Interviewer: A phenylalanine sits in a target loop, beside a helix and a strand of the binder. The target is an OmpR/PhoB-type domain-containing protein from Candidatus Curtissbacteria.

Its sequence is: MAGERVSMILLFPEEQRASVVKALNTIDGVRVMEPSPVFNHEYFTFDSRQHTIRANGKSVHLAPVESRLMSLLALNVNEVVTKEDLICFALQTDVICDSDMQTLKTHVYYLRRKLDPIVDGSEAIERIVKVGYKLVDKSLC

The starting minibinder is: MSRRLRRLRRILRLVLKILREAAEEYRREKKLKSPIKQSVRISKDGNIYVRITVDGAIIASLYNRIKLN

In silico complex, binder last:
Amino acid sequence: MAGERVSMILLFPEEQRASVVKALNTIDGVRVMEPSPVFNHEYFTFDSRQHTIRANGKSVHLAPVESRLMSLLALNVNEVVTKEDLICFALQTDVICDSDMQTLKTHVYYLRRKLDPIVDGSEAIERIVKVGYKLVDKSLC
Amino acid sequence: MSRRLRRLRRILRLVLKILREAAEEYRREKKLKSPIKQSVRISKDGNIYVRITVDGAIIASLYNRIKLN
């Protein structure tokens, strides 16, 4: 079991999701673990189904790309997610071009600004120059 | 190495079969005319991205990190 986990973010229609997960779990050597839609950061709660960040009685709505960015970053909290992986997942593209790099930077900027009332957005979402981004949660180290 | 690669390819093939079958069922249920389009990207870090679309709409998107010993 250890070392053969598969973590997924599935966008299937709700009525099909459970049967798809069940079918995937029949694959020998694979254990699909569907992540909780709620991720609890030290300073805020992210809800991927409601597309919200909540802290201290405040709630902030995330645009779809921002929510997908947060979903992938939270799944890999404290680990660097490459810019290529973020582009492919959050912008939903198979081919990466130069304009996608600038688009990624723009969406990360807006996501950081939505975090700023709660935490320092640039510290929470750390850029690793030329590599990608990391969601930082020191309580999970 | 070729043994690990063969296992990864088999797993991916089975995953794609399941996802494509679900996408075809959705396509038929919604009476969509365009064929299913599928793309797969595997990063050197072992991350797998699968996207399945119908009529330009994305109906499955998978990000998967496989941890192997």

How does that ring fit into the site?

Designer: It is the target's Phe12, and both the binder's helix and its third strand rest against it. The other two strands reach the target's Asp85 and Asp94. All structures and binding effects here are predicted, not measured. Each candidate is compared with the baseline, the best design so far.

Interviewer: What happens when the binder changes isoleucine 59 to leucine and asparagine 64 to glutamate?

Designer: It is less likely to bind, by the model. In the baseline's third strand, Ile59 makes a backbone hydrogen bond with the target's Phe12, and Asn64 touches the target's Val6. The candidate has no reliable placement, but a charge beside valine may be unwelcome.

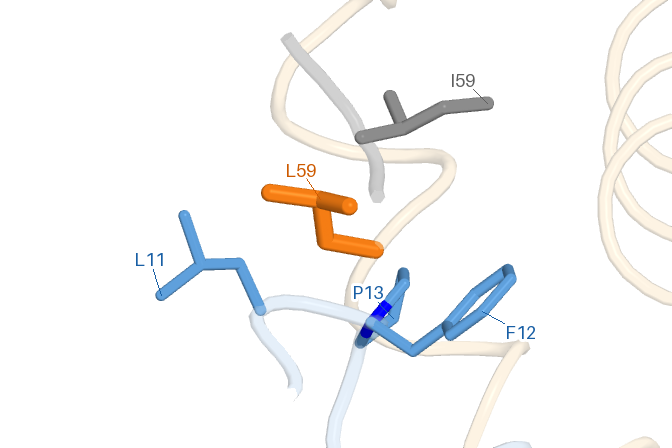
Isoleucine 59 to leucine, overlaid on the earlier pose, with the old side chain gray, the new one orange and the target's Leu11, Phe12 and Pro13 blue. These views use one predicted model apiece and draw its polar contacts as dashes; the text goes by what most predictions agree on, which may be fewer bonds.

Interviewer: And tyrosine 26 to phenylalanine with asparagine 47 to aspartate?

Designer: The model rates binding less likely and settles on no clear arrangement. The baseline's helical Tyr26 lies against the target's Pro13 and Gln16, while Asn47, in the second strand, hydrogen-bonds to the target's Asp85. Aspartate there could replace that bond with repulsion.

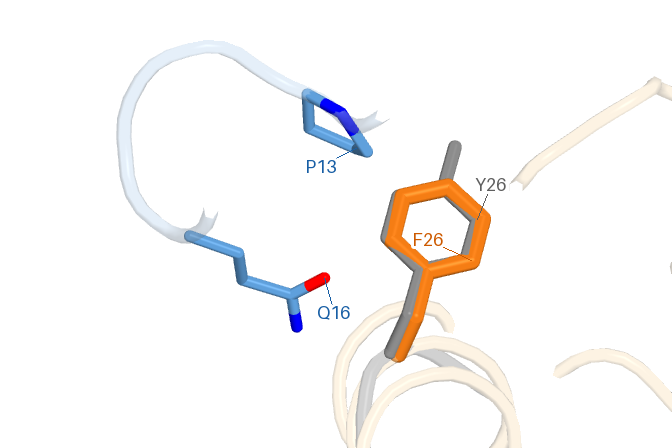
Tyrosine 26 to phenylalanine, overlaid on the earlier pose, by the target's Pro13 and Gln16.

Interviewer: What about lysine 17 to proline and isoleucine 58 to valine?

Designer: Predicted binding is about as likely, so the baseline stays. Proline can disrupt helices, but neither residue at 17 steadily contacts the target. In the third strand, Val58 keeps the target's Gln92 and adds its Leu11.

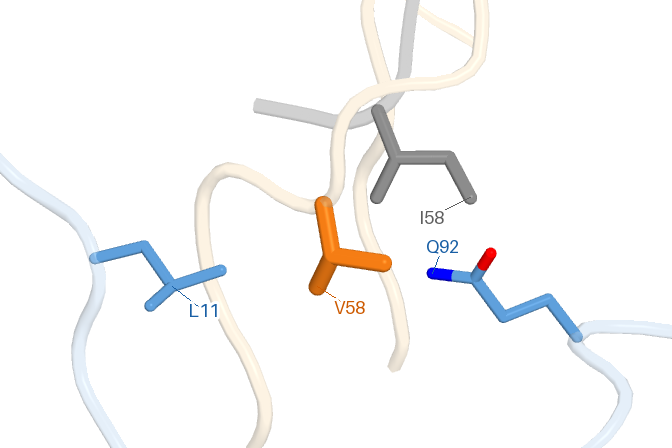
Isoleucine 58 to valine, with the target's Leu11 and Gln92.

Interviewer: Leucine 19 to lysine, with isoleucine 59 to valine?

Designer: That candidate is less likely to bind, by the model, and its position is uncertain. Both original residues meet the target's Phe12, Leu19 by packing and Ile59 through its backbone. Lysine may suit that nonpolar spot poorly, though either substitution could be responsible.

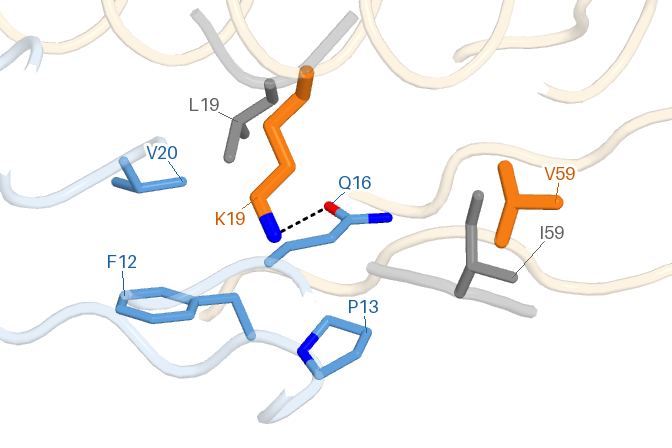
Leucine 19 to lysine and isoleucine 59 to valine, near the target's Phe12, Pro13, Gln16 and Val20.

Interviewer: How do tyrosine 26 to histidine and asparagine 64 to methionine fare?

Designer: The model makes this pair far more likely to bind, and it becomes the baseline. His26 keeps the target's Pro13 and Gln16 and adds a hydrogen bond to the latter. Met64 extends from the target's Val6 to Met8, plausibly a better nonpolar fit than asparagine. The binder's Ser61 also gains a backbone bond with the target's Leu11. The substitutions share the credit.

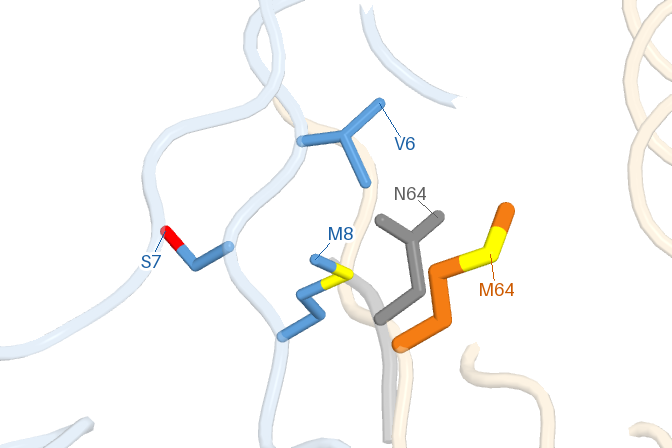
Asparagine 64 to methionine, with the target's Val6, Ser7 and Met8.

Interviewer: Take arginine 7 to histidine and alanine 22 to tryptophan.

Designer: Binding becomes far less likely in the prediction. In the helix, His7 still hydrogen-bonds to the target's Glu4 but lacks arginine's salt bridge. Ala22 fits against the target's Phe12, whereas Trp22 lies on Pro13 and Gln16. The binder's Leu19 loses Phe12 too, suggesting that the bulky ring disturbs the helix's seating.

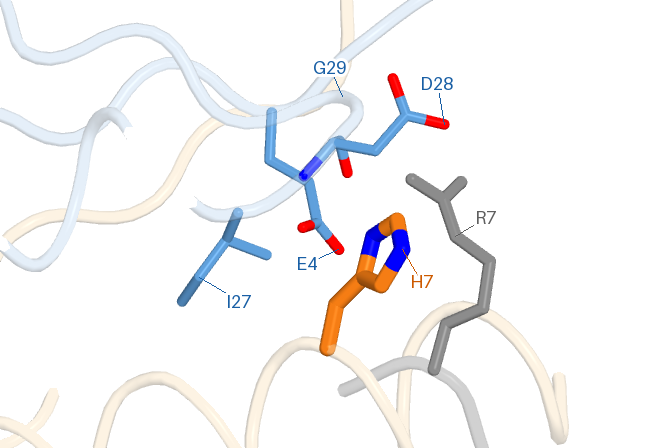
Arginine 7 to histidine, with the target's Glu4, Ile27, Asp28 and Gly29.

Interviewer: What of histidine 26 to tyrosine, glutamate 29 to leucine and lysine 67 to histidine?

Designer: These are far less likely to bind, by the model. Both helix positions lose their hydrogen bonds to the target's Gln16, and the binder's Ala22 leaves the target's Phe12. In the tail, His67 trades a salt bridge with the target's Glu79 for contacts along Arg5, Val6 and Ser7. The helix losses may outweigh those additions.

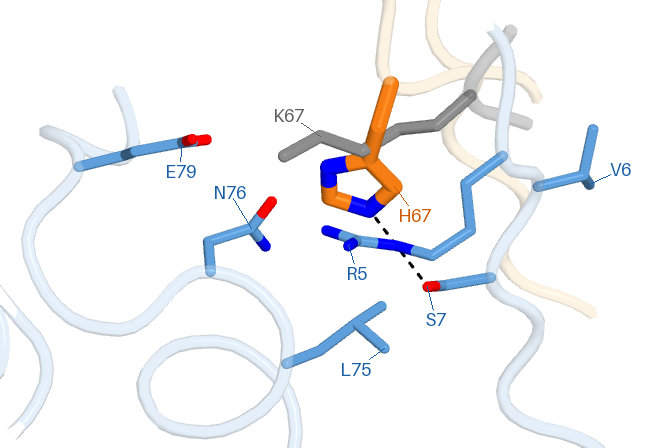
Lysine 67 to histidine, with the target's Arg5, Val6, Ser7, Leu75, Asn76 and Glu79.

Interviewer: Suppose we change leucine 14 to glutamate and serine 43 to methionine.

Designer: The result is more likely to bind, by the model, and is carried forward. Glu14 touches the target's Ile27, as leucine does. In the first strand, Ser43 only grazes the target's Asp85, while Met43 spans Glu84, Asp85 and Cys88. That reach may help, as may a new salt bridge from the binder's Arg41 to the target's Glu84.

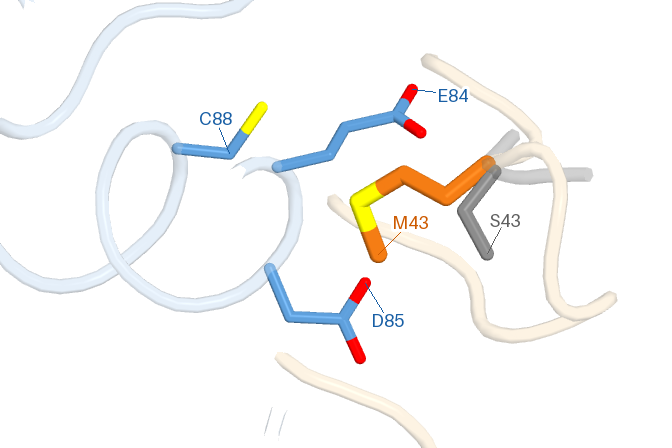
Serine 43 to methionine, with the target's Glu84, Asp85 and Cys88.

Interviewer: And aspartate 45 to serine with tyrosine 49 to phenylalanine?

Designer: The model finds binding more likely, so both join the baseline. Asp45, in a loop, bonds to the target's Thr82 but sits near the like-charged Asp85. Ser45 hydrogen-bonds to that aspartate instead, probably relieving repulsion. In the second strand, Phe49 covers the same target residues as tyrosine: Cys88, Phe89 and Gln92 through Asp94.

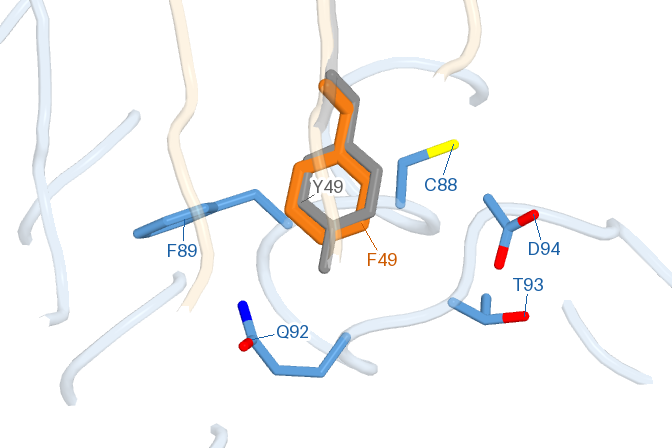
Tyrosine 49 to phenylalanine, with the target's Cys88, Phe89, Gln92, Thr93 and Asp94.

Interviewer: What comes of arginine 4 to leucine, arginine 51 to lysine and arginine 65 to glutamine?

Designer: The predicted chance of binding hardly moves, and the baseline stands. Leu4 and Gln65 give up salt bridges with the target's Glu4 and Glu79, respectively, so those seem dispensable. Gln65 retains hydrogen bonds to the target's Ser7 and Asn76, and Lys51 still pairs with the target's Asp94.

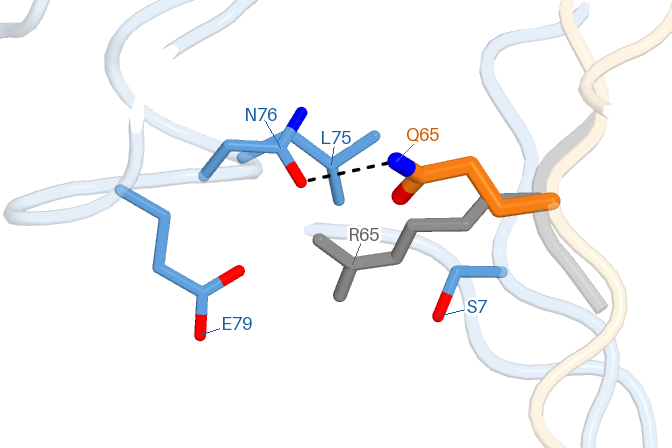
Arginine 65 to glutamine, with the target's Ser7, Leu75, Asn76 and Glu79.

Interviewer: Consider glutamate 14 to valine, arginine 51 to tyrosine and methionine 64 to lysine.

Designer: By the model, that candidate is far less likely to bind. Val14 keeps the target's Ile27. Tyr51, in the second strand, finds new backbone partners but loses the salt bridge to the target's Asp94, and Lys64 no longer meets the target's Met8. Either loss could matter, and the whole binder shifts.

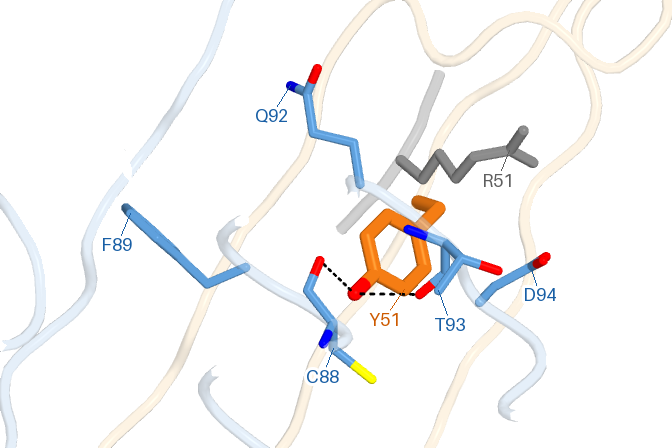
Arginine 51 to tyrosine, with the target's Cys88, Phe89, Gln92, Thr93 and Asp94.

Interviewer: How about glutamate 29 to arginine, isoleucine 58 to valine and lysine 67 to histidine?

Designer: This trio is more likely to bind, by the model, and becomes the baseline. His67 gives up the target's Glu79 but lies along Arg5, Val6, Ser7 and Met33, hydrogen-bonding to Ser7. Val58 only brushes the target's Gln92. Arg29 drops a bond to the target's Gln16, though its charge may better suit nearby Glu15. His67 also appears in an earlier losing candidate, so context seems important.

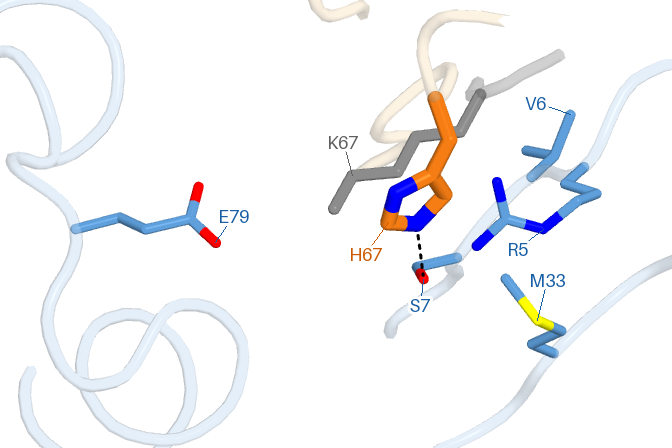
Lysine 67 to histidine, with the target's Arg5, Val6, Ser7, Met33 and Glu79.

Interviewer: What do leucine 8 to tyrosine and leucine 19 to lysine do?

Designer: They leave binding far less likely, by the model, with no dependable placement. In the baseline's helix, Leu8 touches the target's Glu4, and Leu19 sits loosely by the target's Leu10, Phe12 and Val20. Burying a charge there could be costly, although Lys19 again comes with another substitution.

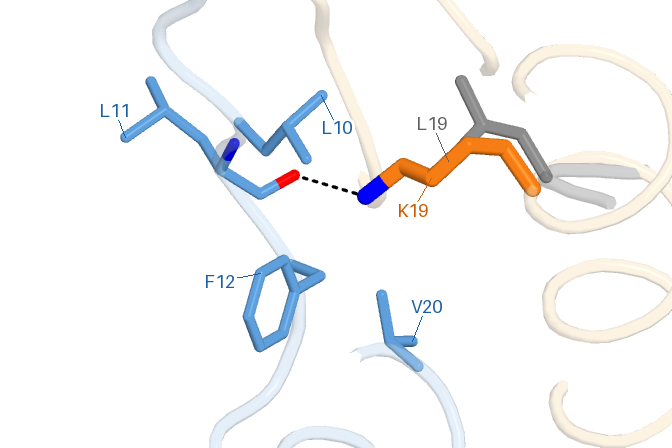
Leucine 19 to lysine, near the target's Leu10, Leu11, Phe12 and Val20.

Interviewer: And glutamate 14 to serine with leucine 62 to isoleucine?

Designer: The prediction turns to less likely binding. Ser14 keeps the target's Ile27, and Ile62, in the third strand, keeps the target's Met8 and Leu10. Some packing slips elsewhere, but the contacts offer no clear explanation.

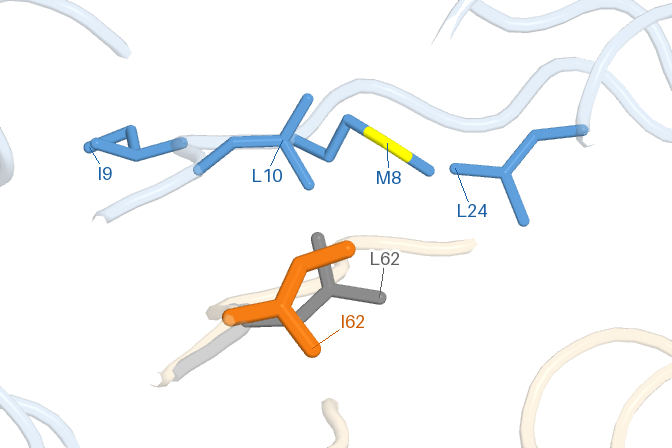
Leucine 62 to isoleucine, with the target's Met8, Ile9, Leu10 and Leu24.

Interviewer: What follows from arginine 7 to histidine, arginine 41 to serine and isoleucine 59 to alanine?

Designer: A candidate far less likely to bind, by the model. His7 again lacks the salt bridge to the target's Glu4. Arg41 links the target's Glu84, Asp94 and Ile96, whereas short Ser41 scarcely reaches Asp94. Position 59 makes only glancing contact either way. Losing two arginines from acidic partners is a plausible cause.

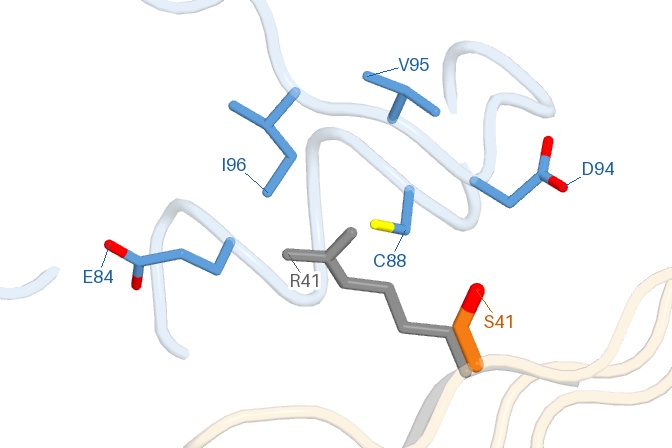
Arginine 41 to serine, with the target's Glu84, Cys88, Asp94, Val95 and Ile96.

Interviewer: What about leucine 8 to glycine, phenylalanine 49 to tyrosine and tyrosine 63 to isoleucine?

Designer: The model sees binding as roughly equally likely, so none is kept. Gly8 loses the target's Glu4, while Tyr49 retains its packing and bonds to the backbone of the target's Cys88. In the third strand, Ile63 loses the target's Leu75 and a hydrogen bond to Asp85, but keeps the backbone bond to Ile9 and packing against Leu72 and Phe89.

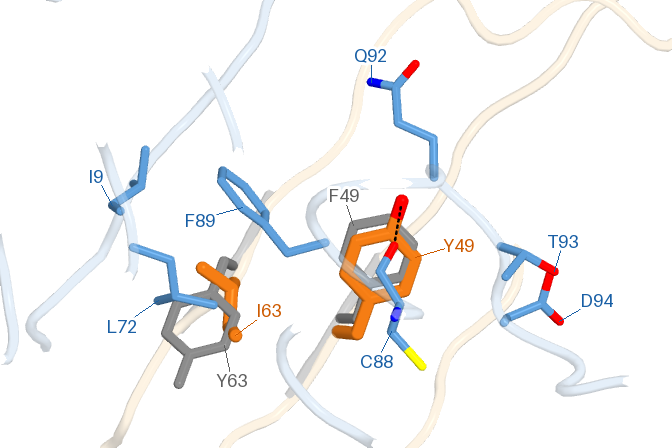
Tyrosine 63 to isoleucine and phenylalanine 49 to tyrosine, with the target's Ile9, Leu72, Cys88, Phe89 and Gln92 through Asp94.

Interviewer: And tyrosine 63 to phenylalanine with leucine 68 to glutamine?

Designer: Binding is about as likely, by the model, and the baseline remains. Phe63 keeps tyrosine's packing without the hydrogen bond to the target's Asp85, suggesting the hydroxyl is optional. In the tail, Gln68 turns a faint contact with the target's Arg5 into a backbone bond.

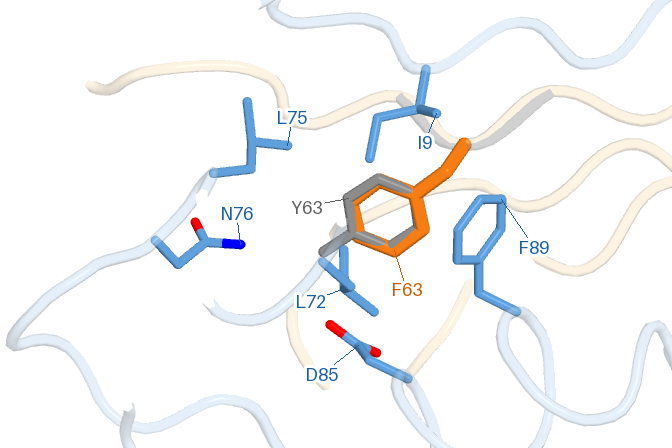
Tyrosine 63 to phenylalanine, with the target's Ile9, Leu72, Leu75, Asn76, Asp85 and Phe89.

Interviewer: Which design comes out best?

Designer: The one carrying Glu14, His26, Arg29, Met43, Ser45, Phe49, Val58, Met64 and His67. It has a confidently modelled interface and is predicted to be far more likely to bind than the start.

Its sequence is: MSRRLRRLRRILREVLKILREAAEEHRRRKKLKSPIKQSVRIMKSGNIFVRITVDGAVIASLYMRIHLN

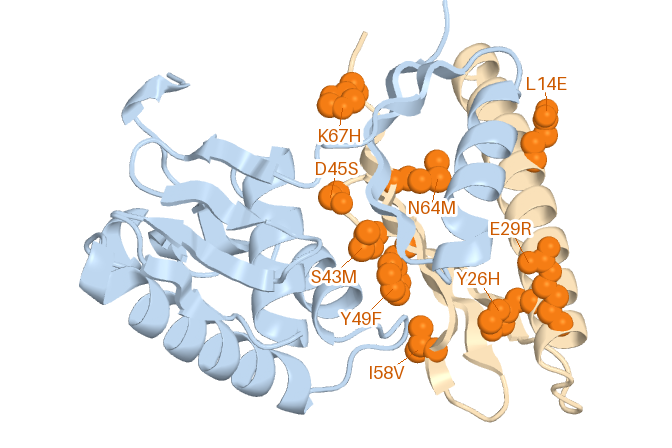
The final complex, with the target pale blue, the binder pale orange and side chains that differ from the start as orange spheres.

Interviewer: So what does this target want from a binder?

Designer: The predictions favor a strand that pairs with the target's backbone from Arg5 to Leu11, with nonpolar side chains at binder positions 62 to 64. Methionine suits 64, while 63 tolerates a ring or isoleucine. Alongside, they favor a helix with nonpolar residues at 11, 15 and 18 over the target's Leu24 and Ile27, a small residue at 22 against the target's Phe12, and histidine at 26.

For the target's acidic residues, the favored binder has arginines at 7 and 41, a positive charge at 51, and neutral hydrogen-bond donors at 45 and 47. Methionine at 43 and an aromatic ring at 49 cover the area around the target's Cys88.

Because the substitutions come in groups, these preferences are inferences. The predictions argue against charges at binder positions 19 and 64, bulk at 22, replacing Ile59, and acidic side chains facing the target's Asp85.